Interviewer: What is the target, and where does the binder sit?

Designer: It is an HxlR-type helix-turn-helix domain protein from Bacteroidota. The site is a mostly helical surface where nonpolar side chains lie among charged and polar ones, and a 65-residue minibinder rests two helices against it. All structures and binding effects here are computed predictions, not experimental measurements.

Interviewer: The target sequence is: MGVHDAMYVLGGKWKIYIITGLLFSPMRYSELLRNITGISGKALSRELKEMETNHLIKRTVNDTAPISVTYELTEYGQSTRSIIGVLSEWGEEHRELIVKGRES

The starting binder is: SFEERRERRELDALLEGLYQFKIALRRAEAGEITPQQAAAMVIRAFSSREKRAEKEDAAEEAALQ

Predicted complex (target, then binder):
């Protein structure tokens, strides 16, 4: 049952993209919009709202001129690092298997 | 089949993005790129590779008609 809950929380391609970026650094809304190829502002806003509701990210309104909004992972959101790391290692091993099979 | 090849291409695009995440992590830890550069790099890598896979899927689908 835990796998289904994780898929519900992390489901959708945009959430993985956002999480992997935020694992490195907080990002402004404009930076996310600019760097996610093919996302609309409406889709990005929807994804960020869902992630905030699920306690994965927090939104900060900065006292700057002009005012800016920054997103960063919560402590709970940071916990996804290990999941992404395992997937990355598995994917690398899978790719090597496929490449080696083709070279044989 | 077309469905099996499509699923393989989409999986490969995802796995390639995860590989780029590992590369970005190593570079940031080595001080070769800033955390901000790593974040942008990873997000673009995931989304760009998926877009390429979708384009290849569409091209094969059209060729099969």

What does the binder mutation Ala40→Phe do?

Designer: Ala40, in the second helix, only grazes the target's Asn35. Predicted binding is essentially unchanged, so the start remains the working design, the one each new candidate builds on. The ring cannot be placed reliably, which leaves its contacts unknown.

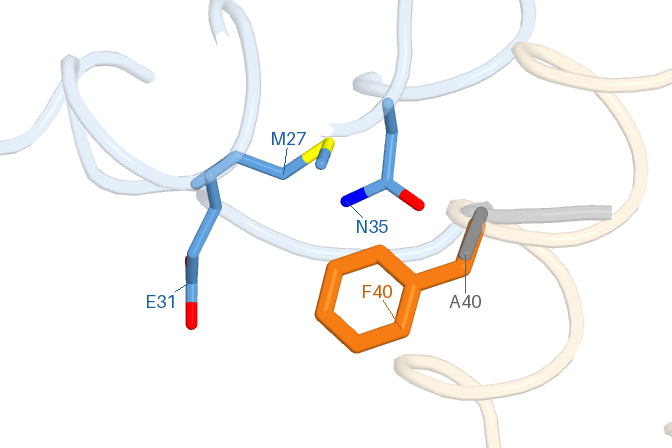
Ala40→Phe, with the old side chain gray, the new one orange, and target residues Met27, Glu31 and Asn35 blue. These views use one predicted model apiece and draw its polar contacts as dashes; only those that persist from model to model count as bonds in the text.

Interviewer: And Ile43→Phe, a turn along that helix?

Designer: Ile43 nestles against the target's Gly21, Met27, Asn35 and Ile36. The candidate comes out level in the prediction, and isoleucine stays. This ring's position is also uncertain, so there is no structural explanation to offer.

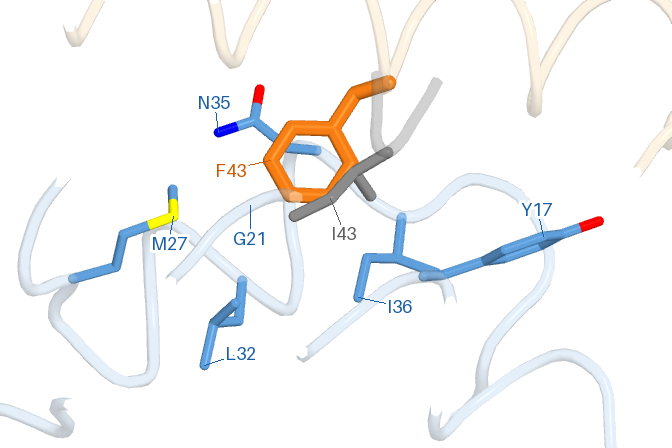
Ile43→Phe among target residues including Gly21, Met27, Asn35 and Ile36.

Interviewer: What about Leu18→Phe, in the first helix?

Designer: Leu18 lies against the target's Leu87 and Ser88, with a backbone hydrogen bond to Ser88. The mutation is predicted to improve binding greatly and enters the working design. Phenylalanine keeps the hydrogen bond and the Leu87 contact while reaching the target's Ile16 and Ile84. Its larger ring probably fills a hydrophobic hollow that leucine only partly occupies.

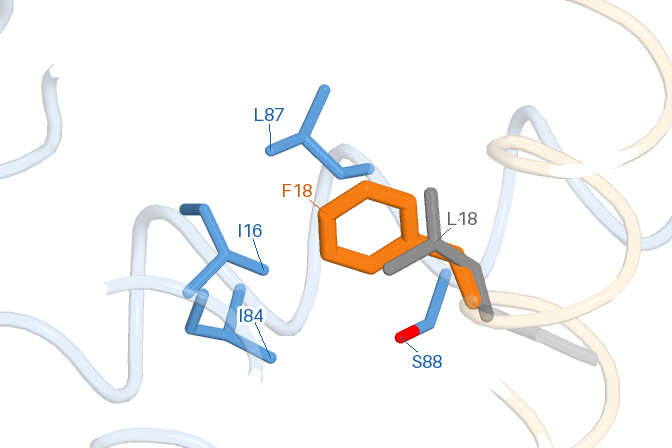
Leu18→Phe with target residues Ile16, Ile84, Leu87 and Ser88.

Interviewer: How does Lys22→Tyr fare?

Designer: Lys22, in the first helix, forms salt bridges with the target's Glu89 and Glu92. Predicted binding is weaker, so lysine stays. Tyrosine still leans on Glu92 but has no positive charge to offer this acidic patch, which likely accounts for the loss.

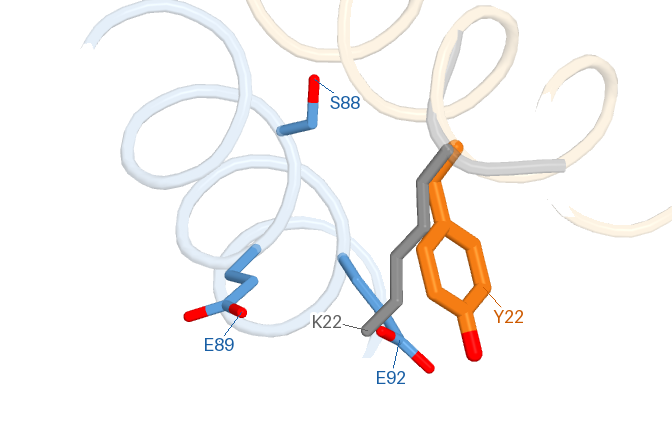
Lys22→Tyr with target residues Ser88, Glu89 and Glu92.

Interviewer: Suppose Leu15→His and Lys22→Arg come together?

Designer: Leu15, on the same helix, touches the target's Trp90 and His94, while Lys22 pairs with those glutamates. The candidate comes out behind in the prediction, and neither mutation is kept. Histidine retains leucine's neighbours, and arginine preserves the salt bridges and also meets target Ser88, but binder Asp12 loses its hydrogen bond to His94. A more polar residue at 15 may be costly, though the mutations' effects cannot be separated.

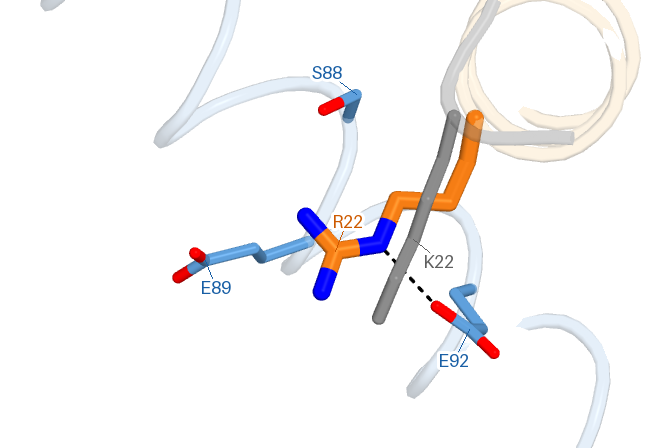
Lys22→Arg with target residues Ser88, Glu89 and Glu92.

Interviewer: What happens with Phe21→Leu?

Designer: From the first helix, Phe21 spans the target's Thr20, Leu23, Phe24 and Ile84. The mutation is predicted to impair binding severely and is dropped. Leucine reaches only Phe24, and the binder's Ala24 and Phe46 also lose contacts. The broad ring seems necessary to cover this largely nonpolar surface and support the surrounding packing.

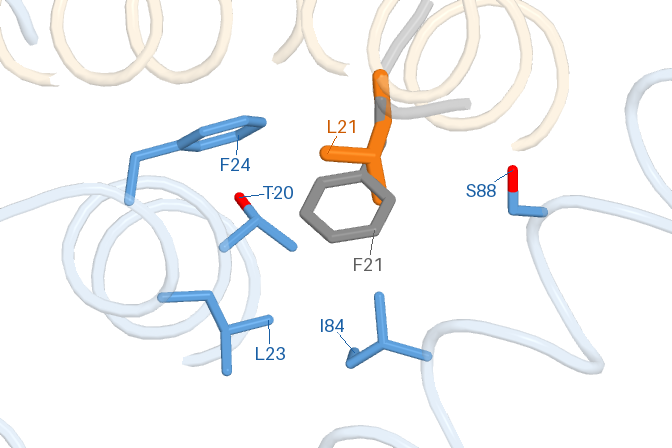
Phe21→Leu with target residues Thr20, Leu23, Phe24 and Ile84.

Interviewer: And Asp12→Ser?

Designer: Asp12, earlier in the first helix, hydrogen-bonds to the target's His94. Predicted binding is about the same, so aspartate remains. Serine makes that bond too and rests against the histidine, suggesting that a small polar group suffices without a negative charge.

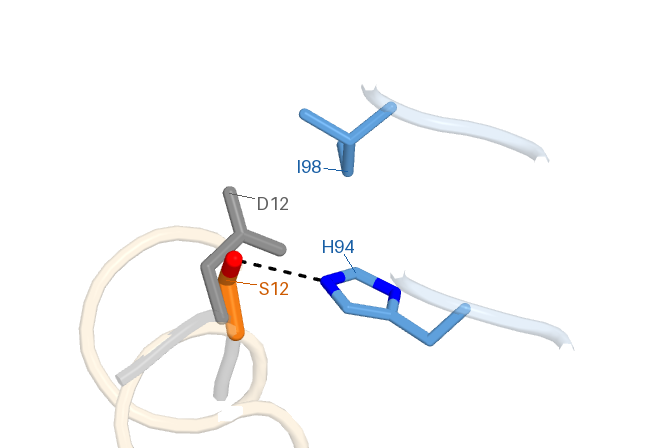
Asp12→Ser with target residues His94 and Ile98.

Interviewer: What does Ala40→Arg give?

Designer: The alanine has just its glancing contact with target Asn35. This candidate ties in the prediction and is not adopted. Arginine lies along Asn35 and forms a salt bridge with target Glu31, while some first-helix contacts disappear. These changes may cancel, or the bridge may be worth little in competition with water.

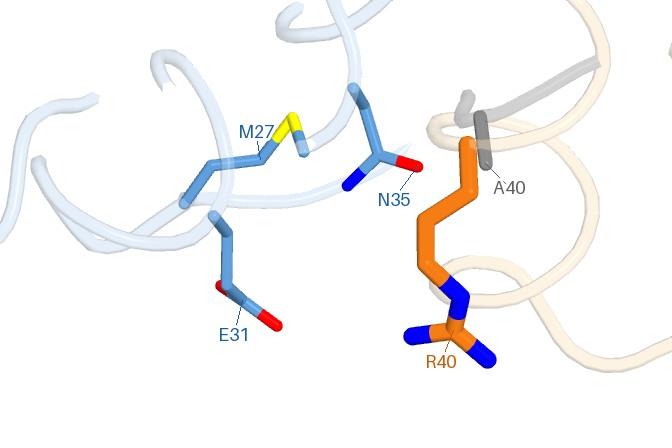
Ala40→Arg with target residues Met27, Glu31 and Asn35.

Interviewer: How about Phe18→Thr?

Designer: Phe18 sits among the target's Ile16, Ile84 and Leu87. Predicted binding is much weaker, and the working design keeps the ring. Threonine's placement is unclear, but a short, partly polar side chain would presumably leave that hollow unfilled. Its branching near the backbone also suits helices less well.

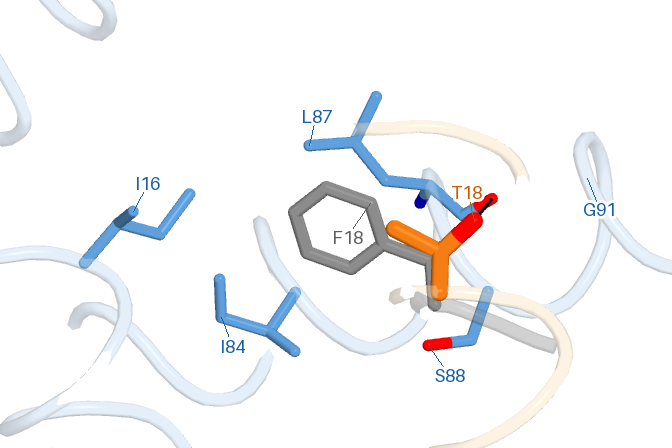
Phe18→Thr among target residues including Ile16, Ile84 and Leu87.

Interviewer: What does the charge reversal Lys51→Asp do?

Designer: Lys51, in the second helix, touches Thr37 in a target loop. The prediction hardly moves, so lysine stays. Aspartate touches the same threonine, which suggests that this contact does not depend on the sign of the charge.

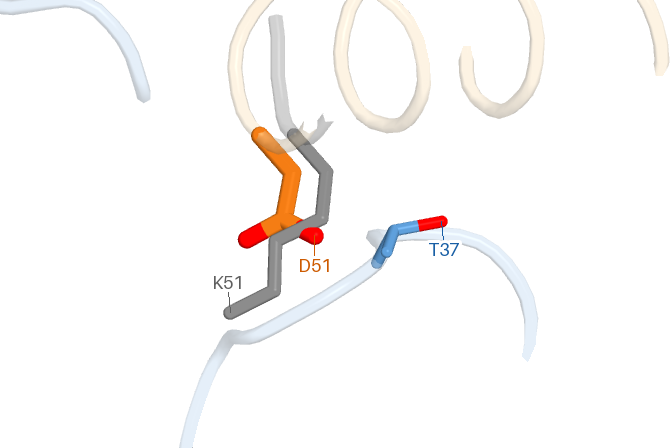
Lys51→Asp beside target residue Thr37.

Interviewer: And the pair Ala24→Ile and Ala28→Val?

Designer: Both first-helix alanines face the target's Phe24, with Ala24 against it and Ala28 scarcely reaching it. The pair comes out ahead in the prediction, and both join the working design. Isoleucine and valine each contact the ring, probably burying more of its nonpolar surface than methyl groups can. Neither mutation can be credited individually.

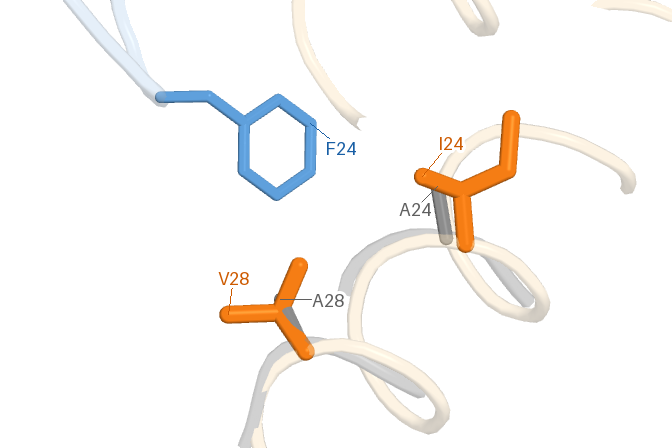
Ala24→Ile and Ala28→Val beside target residue Phe24.

Interviewer: What about Glu50→Met?

Designer: In the working design, Glu50 on the second helix rests against the target's Lys13. Predicted binding is stronger, so methionine is carried forward. It only brushes target Lys13 and Tyr17, and those contacts don't explain the gain. Possibly it avoids the cost of partly stripping water from a charged group.

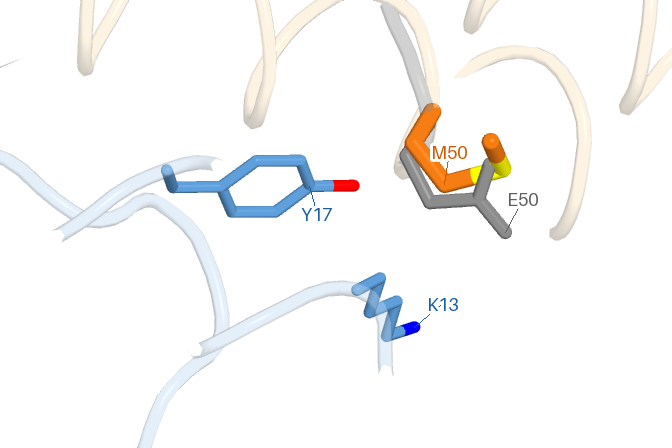
Glu50→Met with target residues Lys13 and Tyr17.

Interviewer: How does Phe18→Met compare?

Designer: The ring contacts the target's Ile16, Ile84 and Leu87. The swap is predicted to impair binding and is set aside. Methionine touches Leu87 and Ser88 and keeps the backbone hydrogen bond, but misses Ile16 and Ile84. Apparently shape matters here as well as hydrophobicity.

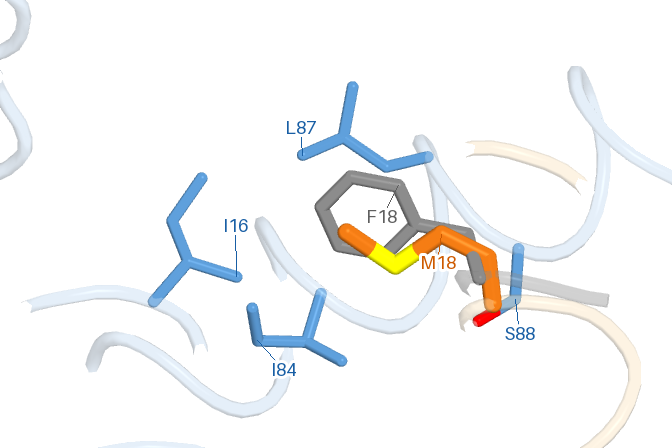
Phe18→Met with target residues Ile16, Ile84, Leu87 and Ser88.

Interviewer: What if Leu14→Phe is combined with Ile43→Phe?

Designer: Leu14, in the first helix, skims target Ile16, while Ile43 meets target Gly21, Met27, Asn35 and Ile36. The candidate comes out far behind in the prediction, and both mutations are discarded. Phe14 only grazes Ile16 and Tyr17 on the target. Phe43 adds target Tyr17, Ile18 and Leu32 to its neighbours, but binder Ser47 loses its Tyr17 contact and its hydrogen bond to the Asn35 backbone.

Crowding is plausible, since extra contacts need not mean a better fit. Ile43→Phe alone is neutral in the starting design, so the cause could be Phe14, the combination, or the changed background.

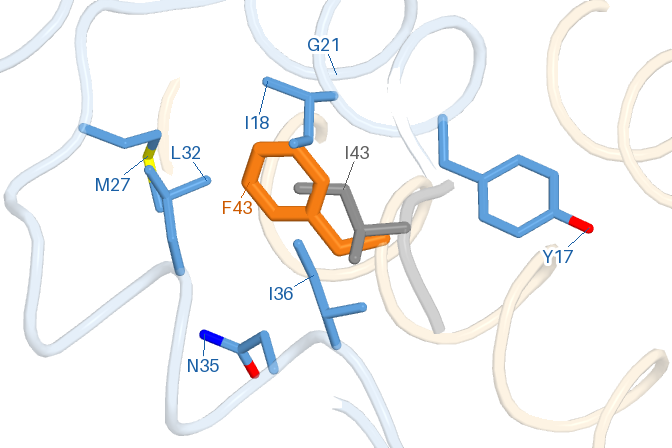
Ile43→Phe among target residues including Tyr17, Ile18, Leu32 and Asn35.

Interviewer: And Phe46→Asp?

Designer: Phe46, in the second helix, covers the target's Ile16, Tyr17 and Thr20. Predicted binding is far weaker, so phenylalanine stays. Aspartate retains only the Tyr17 contact, and likely both removes packing and puts an unpaired charge against a mostly nonpolar patch.

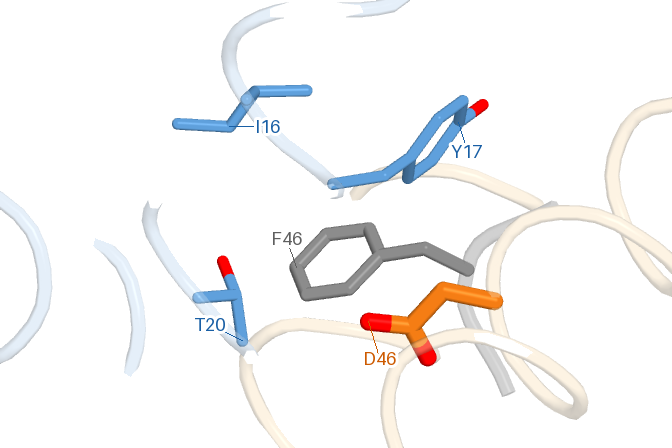
Phe46→Asp with target residues Ile16, Tyr17 and Thr20.

Interviewer: What does Phe18→Leu do in this background?

Designer: Phe18 still links the target's Ile16, Ile84 and Leu87. Restoring leucine is predicted to impair binding, so the working design is unchanged. Like methionine, it settles against Leu87 and Ser88 without reaching either isoleucine, supporting the idea that the ring's reach is what counts.

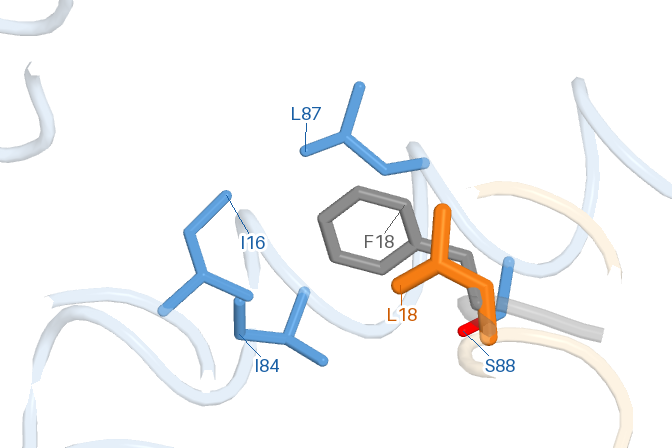
Phe18→Leu with target residues Ile16, Ile84, Leu87 and Ser88.

Interviewer: And Phe18→Glu?

Designer: That replaces the ring in the same hydrophobic cluster with an acid. It comes out far behind in the prediction and is not kept. Glutamate contacts only target Ser88, and binder Phe21 loses touch with target Leu23 and Ile84. The charge probably suits the hollow poorly and unsettles the neighbouring packing.

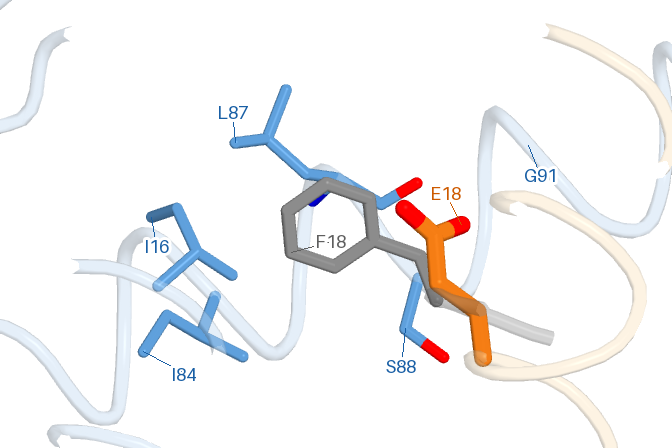
Phe18→Glu among target residues including Ile16, Ile84, Leu87 and Ser88.

Interviewer: How does Phe46→Met turn out?

Designer: Phe46 lies across target Ile16, Tyr17 and Thr20. Predicted binding holds about steady, and phenylalanine remains. Methionine gives up Ile16 but keeps Tyr17 and Thr20. Taken with the aspartate result, this suggests that the position needs nonpolar bulk, though not necessarily a ring.

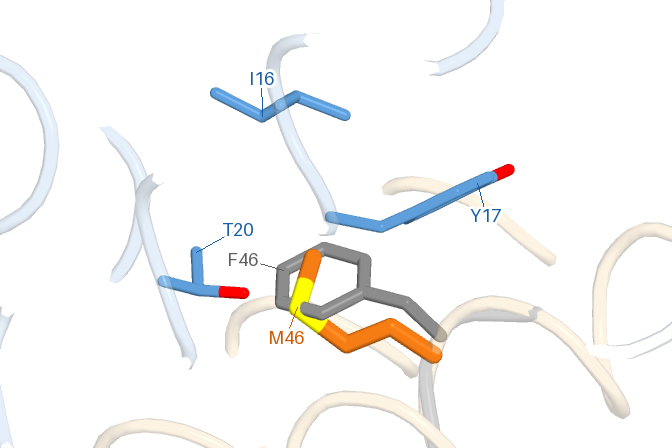
Phe46→Met with target residues Ile16, Tyr17 and Thr20.

Interviewer: What about Gln36→Lys?

Designer: Gln36, in the second helix, makes only faint contact with Ser25 in a target loop. The candidate is level in the prediction, so glutamine stays. Lysine hydrogen-bonds to the backbone of target Pro26 and forms a salt bridge with target Glu31. Those gains may merely repay the cost of dehydrating and immobilising a flexible side chain.

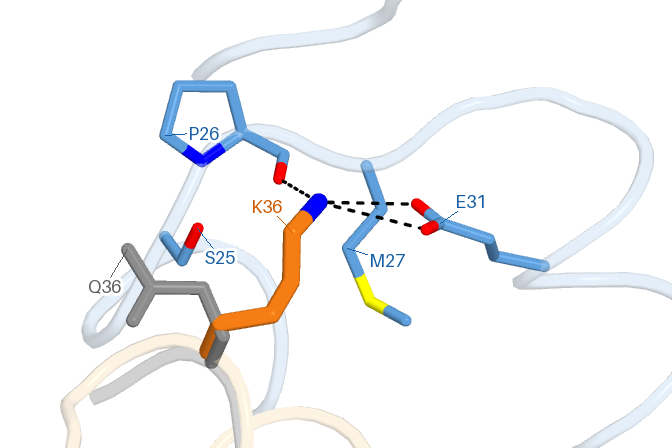
Gln36→Lys with target residues Ser25, Pro26, Met27 and Glu31.

Interviewer: Which design is best overall?

Designer: The one carrying Leu18→Phe, Ala24→Ile, Ala28→Val and Glu50→Met. Its predicted binding is much stronger than the start's, and its interface is modelled with confidence.

Its sequence is: SFEERRERRELDALLEGFYQFKIILRRVEAGEITPQQAAAMVIRAFSSRMKRAEKEDAAEEAALQ

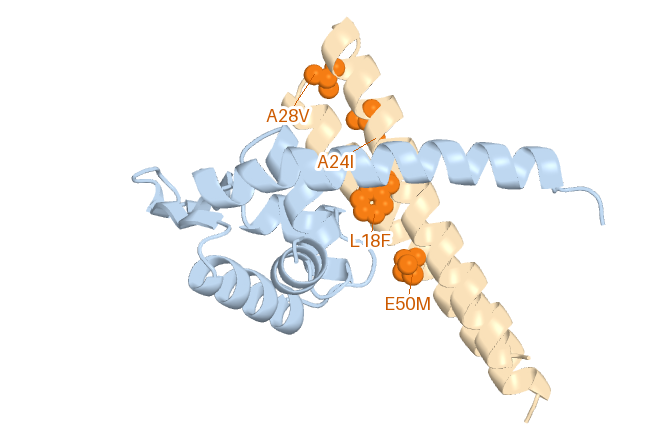
The final complex, with the target pale blue, the binder pale orange, and side chains that differ from the start as orange spheres.

Interviewer: So what does this target want from a binder?

Designer: The predictions favor a well-fitted hydrophobic centre built on binder positions 18, 21 and 46. Phenylalanine is the best residue tried at 18, where it reaches the target's Ile16, Ile84 and Leu87, and it far outperforms leucine at 21. At 46, either phenylalanine or methionine serves. Isoleucine at 24 together with valine at 28 is favored around the target's Phe24, as is methionine over glutamate at 50.

Around that centre, the predictions favor keeping binder Lys22 opposite the target's Glu89 and Glu92. The binder's Leu15, Ile43 and hydrogen-bonding Ser47 also belong to the modelled interface, though their individual requirements are less clear. The mutations tried at 12, 36, 40 and 51 make little predicted difference, even when they add a salt bridge. What the predictions advise against is shrinking the rings at 18 or 21, placing an acid at 18 or 46, removing the charge at 22, pairing histidine at 15 with arginine at 22, and putting phenylalanines at 14 and 43 together.